Researcher: The target is a bacterial polymerase beta nucleotidyltransferase domain-containing protein: MRIELIDKIKKVLSENEHIIFAYLFGSFMKSEIYNDIDIAVYCNEPLENPFEVTSDLKMALSEATGLYPDFFDITLINYSLKSDRADSLLILYEIFNGFLLLDRNPHLRTSLIEKISLQLREIEGILKEVFA

The starting nanobody, numbered sequentially along its chain, is: QVKLEESGGGSVQTGGSLRLTCAASGRTLDNYAVGWFRQAPGKEREFVSGIDWDGSSTGYADSVKGRFTISRDNAKNTVDLQMNSLKPEDTAIYYCAAVDIAYGLSFSGSLAYWGQGTQVTVSS

Co-folded model of the target and the binder:
């Protein structure tokens, strides 16, 4: 059931050589009733055609699970990880607190998490200074 | 924040051409990836074409490759879809959508902005 669905998702993701790590996040993590499945992916660079990566994953997940392709919300996070904006950091924080589906480079992944954590603490510090 | 409006839809015969325009207001599309999607009656909405924030990467669904061309004009704050060699199967409501790349590339999430759609009808 839910475990079998996650196993099918993991299998599909593992078959895509471009994906370095992936997380399950969003409402699927928070509720037994959900209308979509949110999956964040980080891919190897350079990204030649990011739109095809997302589309291909939706189709592969649909074939493996029997769910419609648009039931899967695939978020490619390579660009957001390069941003220093506070709103991108909050979204990345939610993603990295999700469920790890695939990890081909644990050192890279943990280094990115540490970077995001430090950036969030810096913003918290600035807000305390401005509003104290 | 970003408000999107599609234009350029209409009726055309098989083999004809149309040019759709997605015009943005409220904010510039400088940091936005833009996609075109379409939905035919009784079918799911499907991806048609996409373009990244600087135009360096584009994508097309297999069904439209070689016939459709996506482009952007940051000075006009628009993204266009040139549709050539149109077929009856291209009949649908066409939507543009924009997502700030800092949030990740995802058009299905609540952070994507969507236009109201424009009808394209291709008759035989």
């Amino acid at each position: 059931m839910r475990i079998e669905l996650i196993d099918k998702i993991k299998k599909v993701l593992s078959e895509n050589e471009h994906i370095i790590f992936a997380y399950l996040f969003g409402s699927f993590m928070k509720s037994e009733i959900y209308n979509d499945i949110d999956i964040a992916v980080y891919c190897n660079e350079p990204l030649e055609n990011p739109f095809e990566v997302t589309s291909d994953l939706k189709m592969a997940l649909s074939e493996a699970t029997g769910l419609y392709p648009d039931f899967f919300d695939i978020t490619l996070i390579n660009y957001s990880l390069k941003s220093d904006r506070a709103d991108s950091l909050l979204i990345l924080y939610e993603i990295f607190n999700g469920f790890l589906l695939l990890d081909r480079n644990p050192h890279l992944r943990t280094s990115l998490i540490e970077k995001i954590s430090l950036q969030l603490r810096e913003i918290e510090g600035i807000l305390k200074e401005v509003f104290a | 924040q970003v408000k999107l409006e599609e234009s350029g839809g209409g009726s055309v015969q098989t083999g004809g051409s149309l040019r759709l325009t997605c015009a943005a207001s409220g904010r510039t599309l400088d940091n936005y990836a833009v996609g075109w999607f379409r939905q035919a009656p009784g079918k799911e909405r499907e991806f048609v074409s996409g373009i990244d924030w600087d135009g360096s990467s584009t994508g097309y669904a297999d069904s439209v490759k070689g016939r459709f061309t996506i482009s952007r004009d940051n000075a006009k704050n628009t993204v266009d879809l040139q549709m050539n060699s149109l077929k009856p199967e291209d009949t649908a409501i066409y939507y543009c959508a924009a997502v700030d790349i800092a949030y990740g590339l995802s058009f299905s999430g609540s952070l994507a902005y969507w236009g109201q759609g424009t009808q394209v009808t291709v008759s035989s």

Modeller: All structures and outcomes here are computed predictions, untested by experiment.

Researcher: Is the binder mutation A102T, in CDR3, bad news for binding?

Modeller: Yes, predicted binding is far weaker. A102 rests against target R85, and with threonine the binder cannot be reliably placed. A branched side chain may fit poorly there.

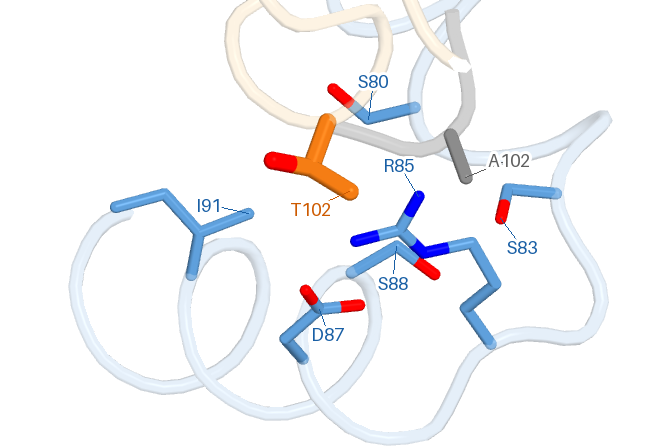
A102T near target R85, D87 and S88, with the old side chain gray, the new one orange and target residues blue. Here and below, any dashes link polar atoms that lie close in one sampled model; some don't hold up in repeat predictions, and the text doesn't count them.

Researcher: Would S108L, also in CDR3, bind any differently from the starting design?

Modeller: Yes, much more weakly in the prediction. S108 hydrogen-bonds to target K58 and lies against D73. Leucine yields no dependable docking, perhaps because it puts hydrophobic bulk beside those charges.

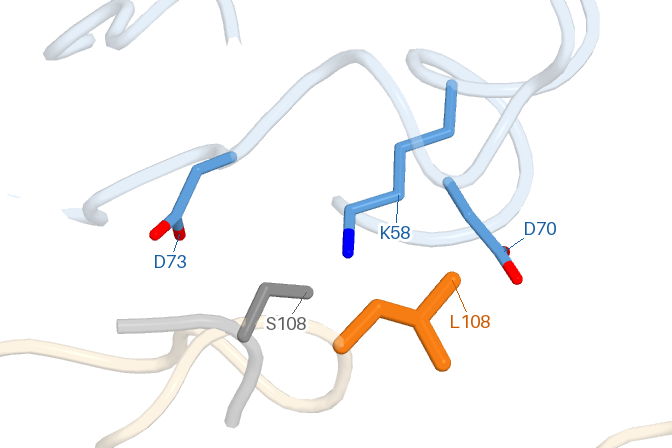
S108L with target K58, D70 and D73.

Researcher: Which binds more tightly, the starting design or the CDR2 variant G50T?

Modeller: The starting design, by a wide predicted margin. G50 just grazes target F51, and threonine leaves the binding position uncertain. There may be little room for a side chain.

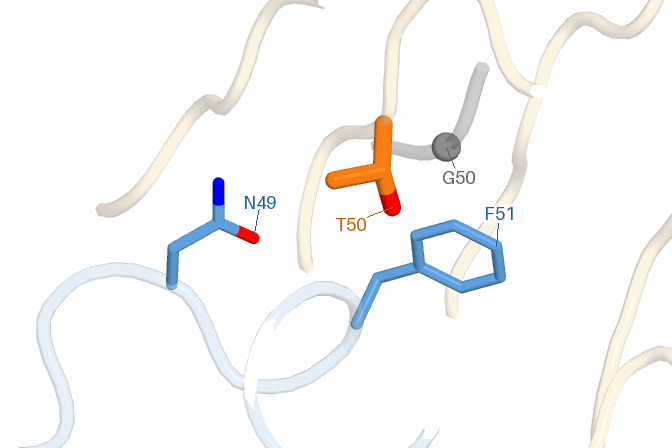
G50T with target N49 and F51.

Researcher: Would G59Y in CDR2 disrupt binding?

Modeller: No, it enhances predicted binding. Glycine only brushes target N49 and F51, whereas tyrosine lies across E48, N49, P50 and F51, probably covering unused surface. Binder A33 also meets F51, and binder E44 loses a like-charge encounter with target D70. This variant becomes the current lead.

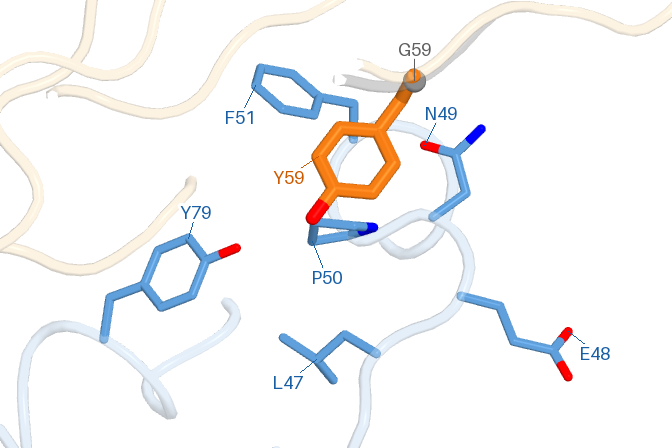
G59Y with target E48, N49, P50 and F51, the old binder overlaid on the new pose.

Researcher: Does W53Y/A102P, spanning CDR2 and CDR3, disrupt association?

Modeller: No, association is predicted to improve, and both mutations carry forward. W53 leans on target Y79, while Y53 only skims K82, and binder D52 takes up contact with Y79. Proline keeps alanine's packing against target R85, adds D87 and S88, and switches a backbone hydrogen bond from S88 to S80. Binder R45 gains a salt bridge to target D70. Proline may stiffen the loop helpfully, but neither mutation can be credited alone.

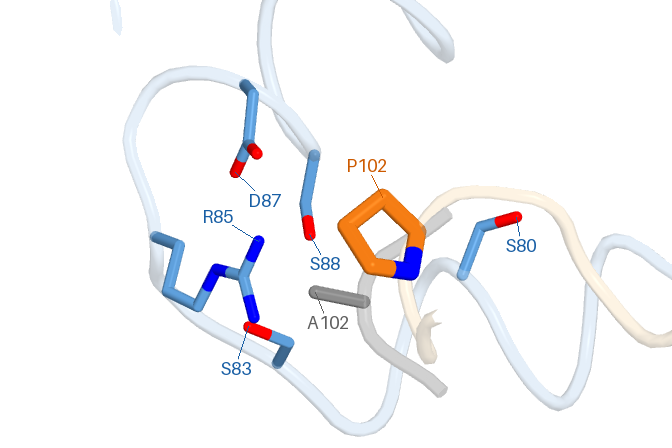
A102P with target S80, R85, D87 and S88.

Researcher: Is binding lost with T58M in CDR2?

Modeller: No, predicted binding is preserved. Neither residue makes lasting contact with the target, which probably explains the tolerance. The current lead keeps T58.

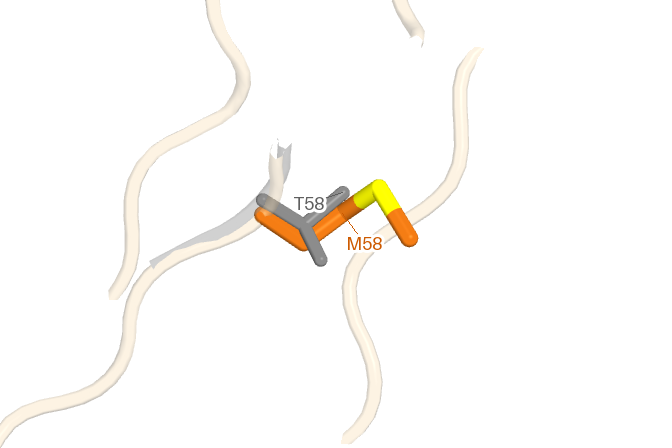
T58M, with no target residue close enough to draw.

Researcher: May I ask whether D100I in CDR3 is bad news?

Modeller: Yes, modelled binding weakens. D100 forms a salt bridge with target R85, which isoleucine scarcely reaches. That attraction apparently outweighs any repulsion from nearby target D87, so D100 stays.

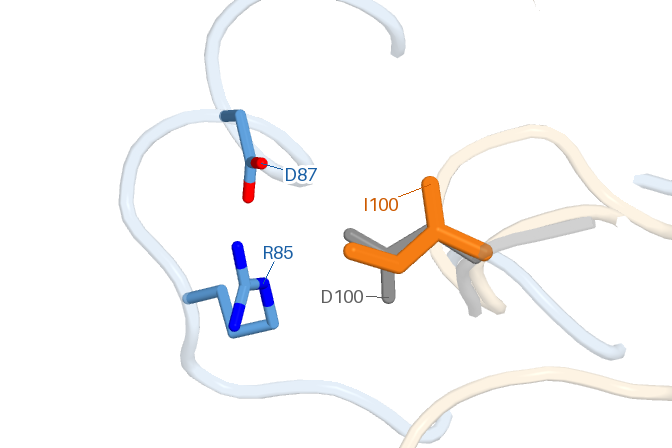
D100I with target R85 and D87.

Researcher: Would the neighbouring I101H make binding any different from the current lead?

Modeller: No, essentially no different in the prediction. Isoleucine lightly touches target Y79, S80, K82 and S83. Histidine sits more closely against Y79 and S83, but that brings no evident benefit, and I101 stays.

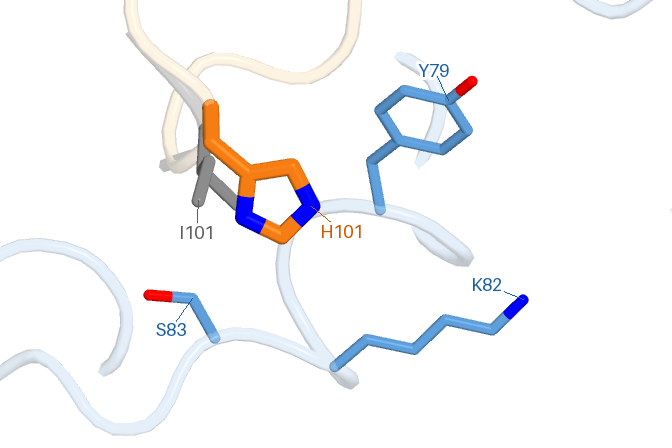
I101H with target Y79, K82 and S83.

Researcher: Compare G50V/L105M with the current lead: which binds more tightly?

Modeller: The current lead is predicted to, by far. Valine presses on target F51, which glycine hardly meets. In CDR3, methionine retains leucine's contacts with target P50 and F51, loses Y79 and gains a backbone hydrogen bond to T54. The binder shifts, and its R45 loses the salt bridge to target D70. Crowding at position 50 is plausible, though the mutations are not separated.

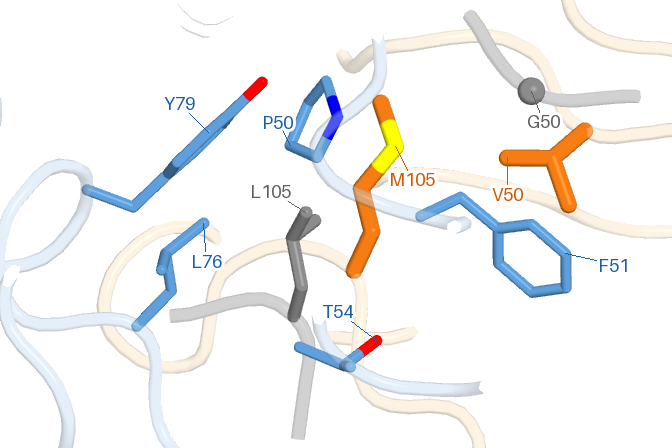
G50V/L105M with target P50, F51, T54 and Y79.

Researcher: Would V34W/S106Y disrupt binding?

Modeller: Yes, predicted binding is severely disrupted. V34 in CDR1 grazes target F51, and S106 in CDR3 hydrogen-bonds to target D73. With both enlarged to aromatics, no convincing complex emerges. Either could be too bulky.

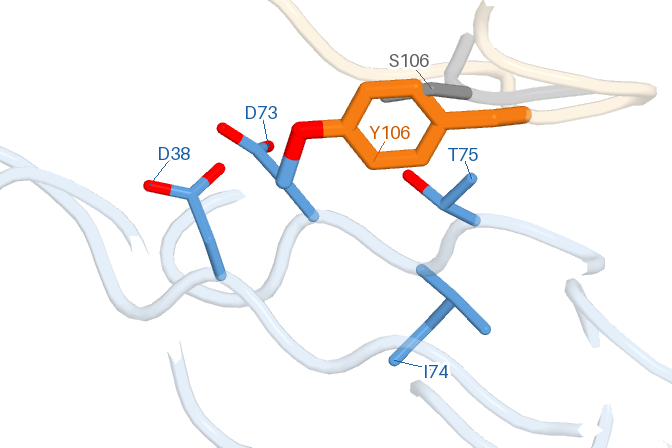
S106Y with target D73, I74 and T75.

Researcher: Does G50I disrupt association?

Modeller: Yes, computed association falls sharply, with no reliable placement. As with threonine and valine, the branched side chain probably needs space that glycine leaves for target F51.

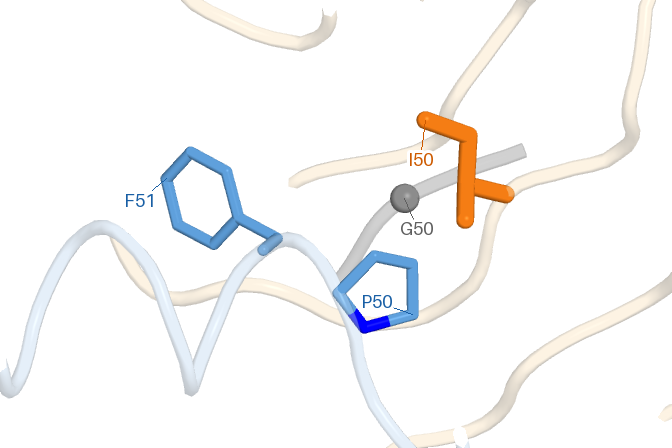
G50I with target P50 and F51.

Researcher: Is binding lost with Y103G in CDR3?

Modeller: No, predicted binding improves, making this the current lead. Tyrosine's packing against target I91 disappears, and glycine merely brushes T75. Elsewhere, binder Y53 settles against target Y79, and the backbones of binder I101 and L105 gain hydrogen bonds to target S80 and T54. Binder P102 lets go of target S80 and R85, and binder S106 loses its bond to target D73. Glycine may allow the loop to seat better overall.

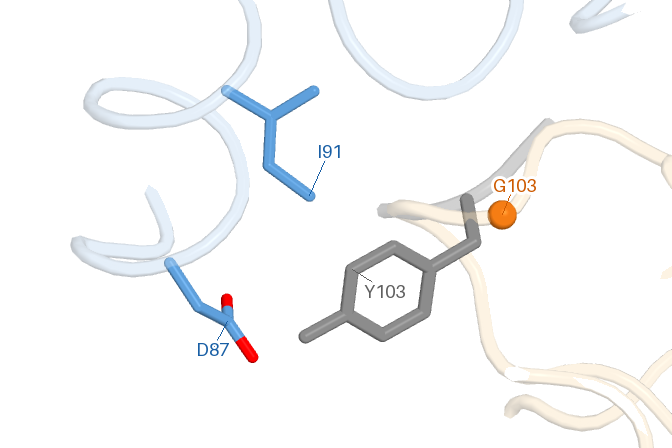
Y103G with target D87 and I91.

Researcher: Is V34M/Y53F bad news for binding?

Modeller: Yes, binding is expected to weaken. Methionine grazes target F51 as valine does, and phenylalanine keeps the contact with target Y79. The bond to target S80 passes from binder I101 back to P102, and binder S108 loses its packing against target D70. These contacts do not clearly explain the decline or identify the responsible mutation.

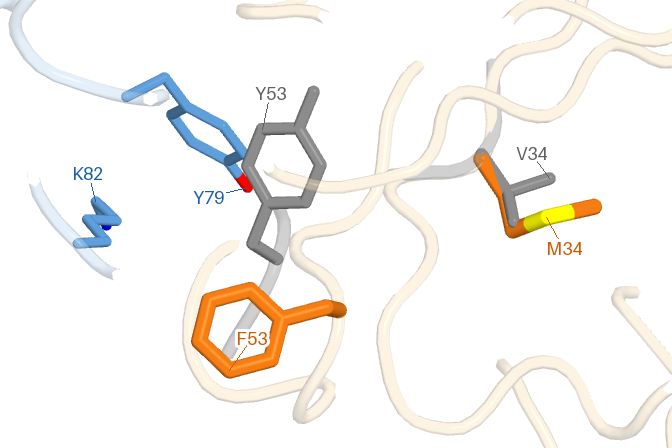
V34M/Y53F with target Y79 and K82.

Researcher: Would Y53R bind any differently from the current lead?

Modeller: Yes, far more weakly, as modelled. Tyrosine rests on target Y79, but arginine finds no stable partner. Binder D52 also loses its hydrogen bond and packing with Y79, and binder A33 leaves target F51. New hydrogen bonds from binder S106 apparently cannot compensate. An aromatic ring may help hold this region together.

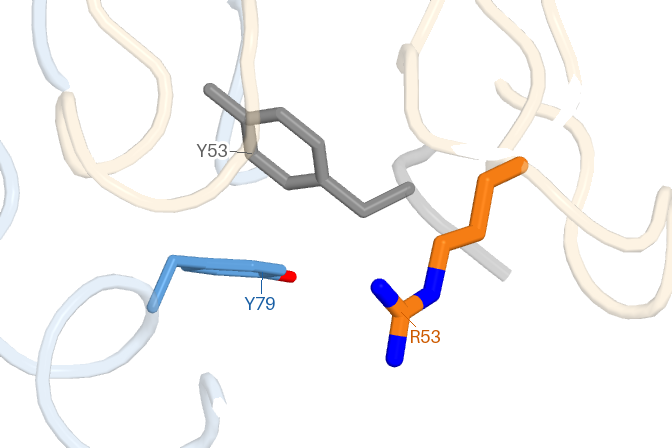
Y53R with target Y79.

Researcher: Between Y53K/F107L and the current lead, which binds more tightly?

Modeller: The current lead, with a large predicted advantage. Lysine gives up tyrosine's contact with target Y79. In CDR3, F107 packs against target F51, whereas leucine only skims F51, T54 and I74. Binder D52 also loses its hydrogen bond to Y79. Both missing rings may matter, but their shares are unresolved.

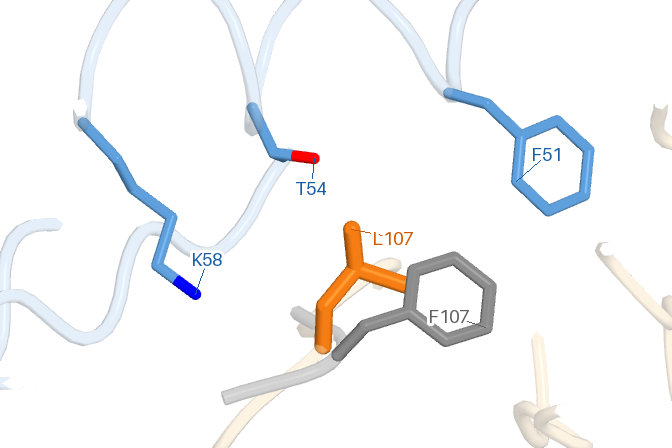
F107L with target F51, T54 and K58.

Researcher: Would G50Y/F107P disrupt binding?

Modeller: Yes, predicted binding drops steeply, and the docking is uncertain. Both original residues border target F51. Tyrosine may crowd it, while proline removes an aromatic partner and may distort CDR3.

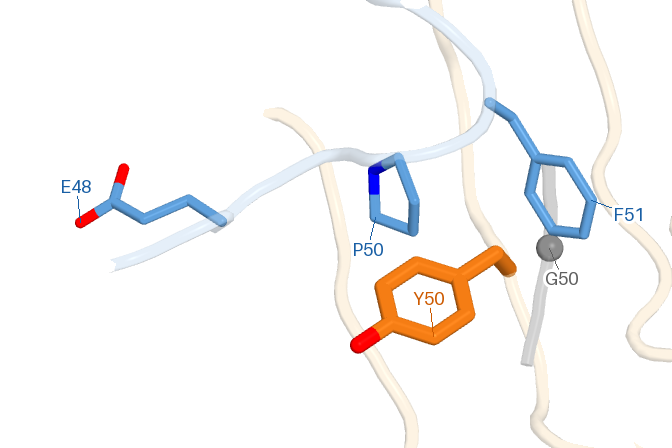
G50Y with target E48, P50 and F51.

Researcher: Which design is best overall?

Modeller: W53Y/G59Y/A102P/Y103G, which has a confidently modelled interface and is predicted to bind far better than the start: QVKLEESGGGSVQTGGSLRLTCAASGRTLDNYAVGWFRQAPGKEREFVSGIDYDGSSTYYADSVKGRFTISRDNAKNTVDLQMNSLKPEDTAIYYCAAVDIPGGLSFSGSLAYWGQGTQVTVSS

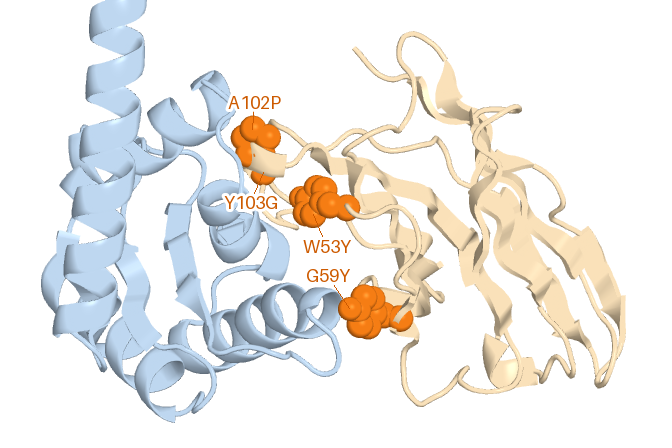
The whole complex, with the target pale blue, the binder pale orange and side chains differing from the start as orange spheres.

Researcher: What does this target want from a binder?

Modeller: The predictions favor aromatic and hydrophobic side chains around target F51, supplied by binder A33, F47, Y59, L105 and F107, with glycine at 50 apparently leaving room. At target Y79, they favor an aromatic at binder position 53, supported by D52 and I101.

The favored polar contacts pair binder D100 with target R85, binder R45 with target D70, and the small binder residues S108 and G109 with target D73. In CDR3, glycine is preferred to tyrosine at 103, and proline at 102 is favored at least together with W53Y.

They argue against bulk at binder position 50, a positive charge at 53, threonine at 102, and hydrophobic replacements at 100 or 108. Enlarging 34 or 106, or removing the ring at 107, also looks risky, though that evidence comes only from paired mutations.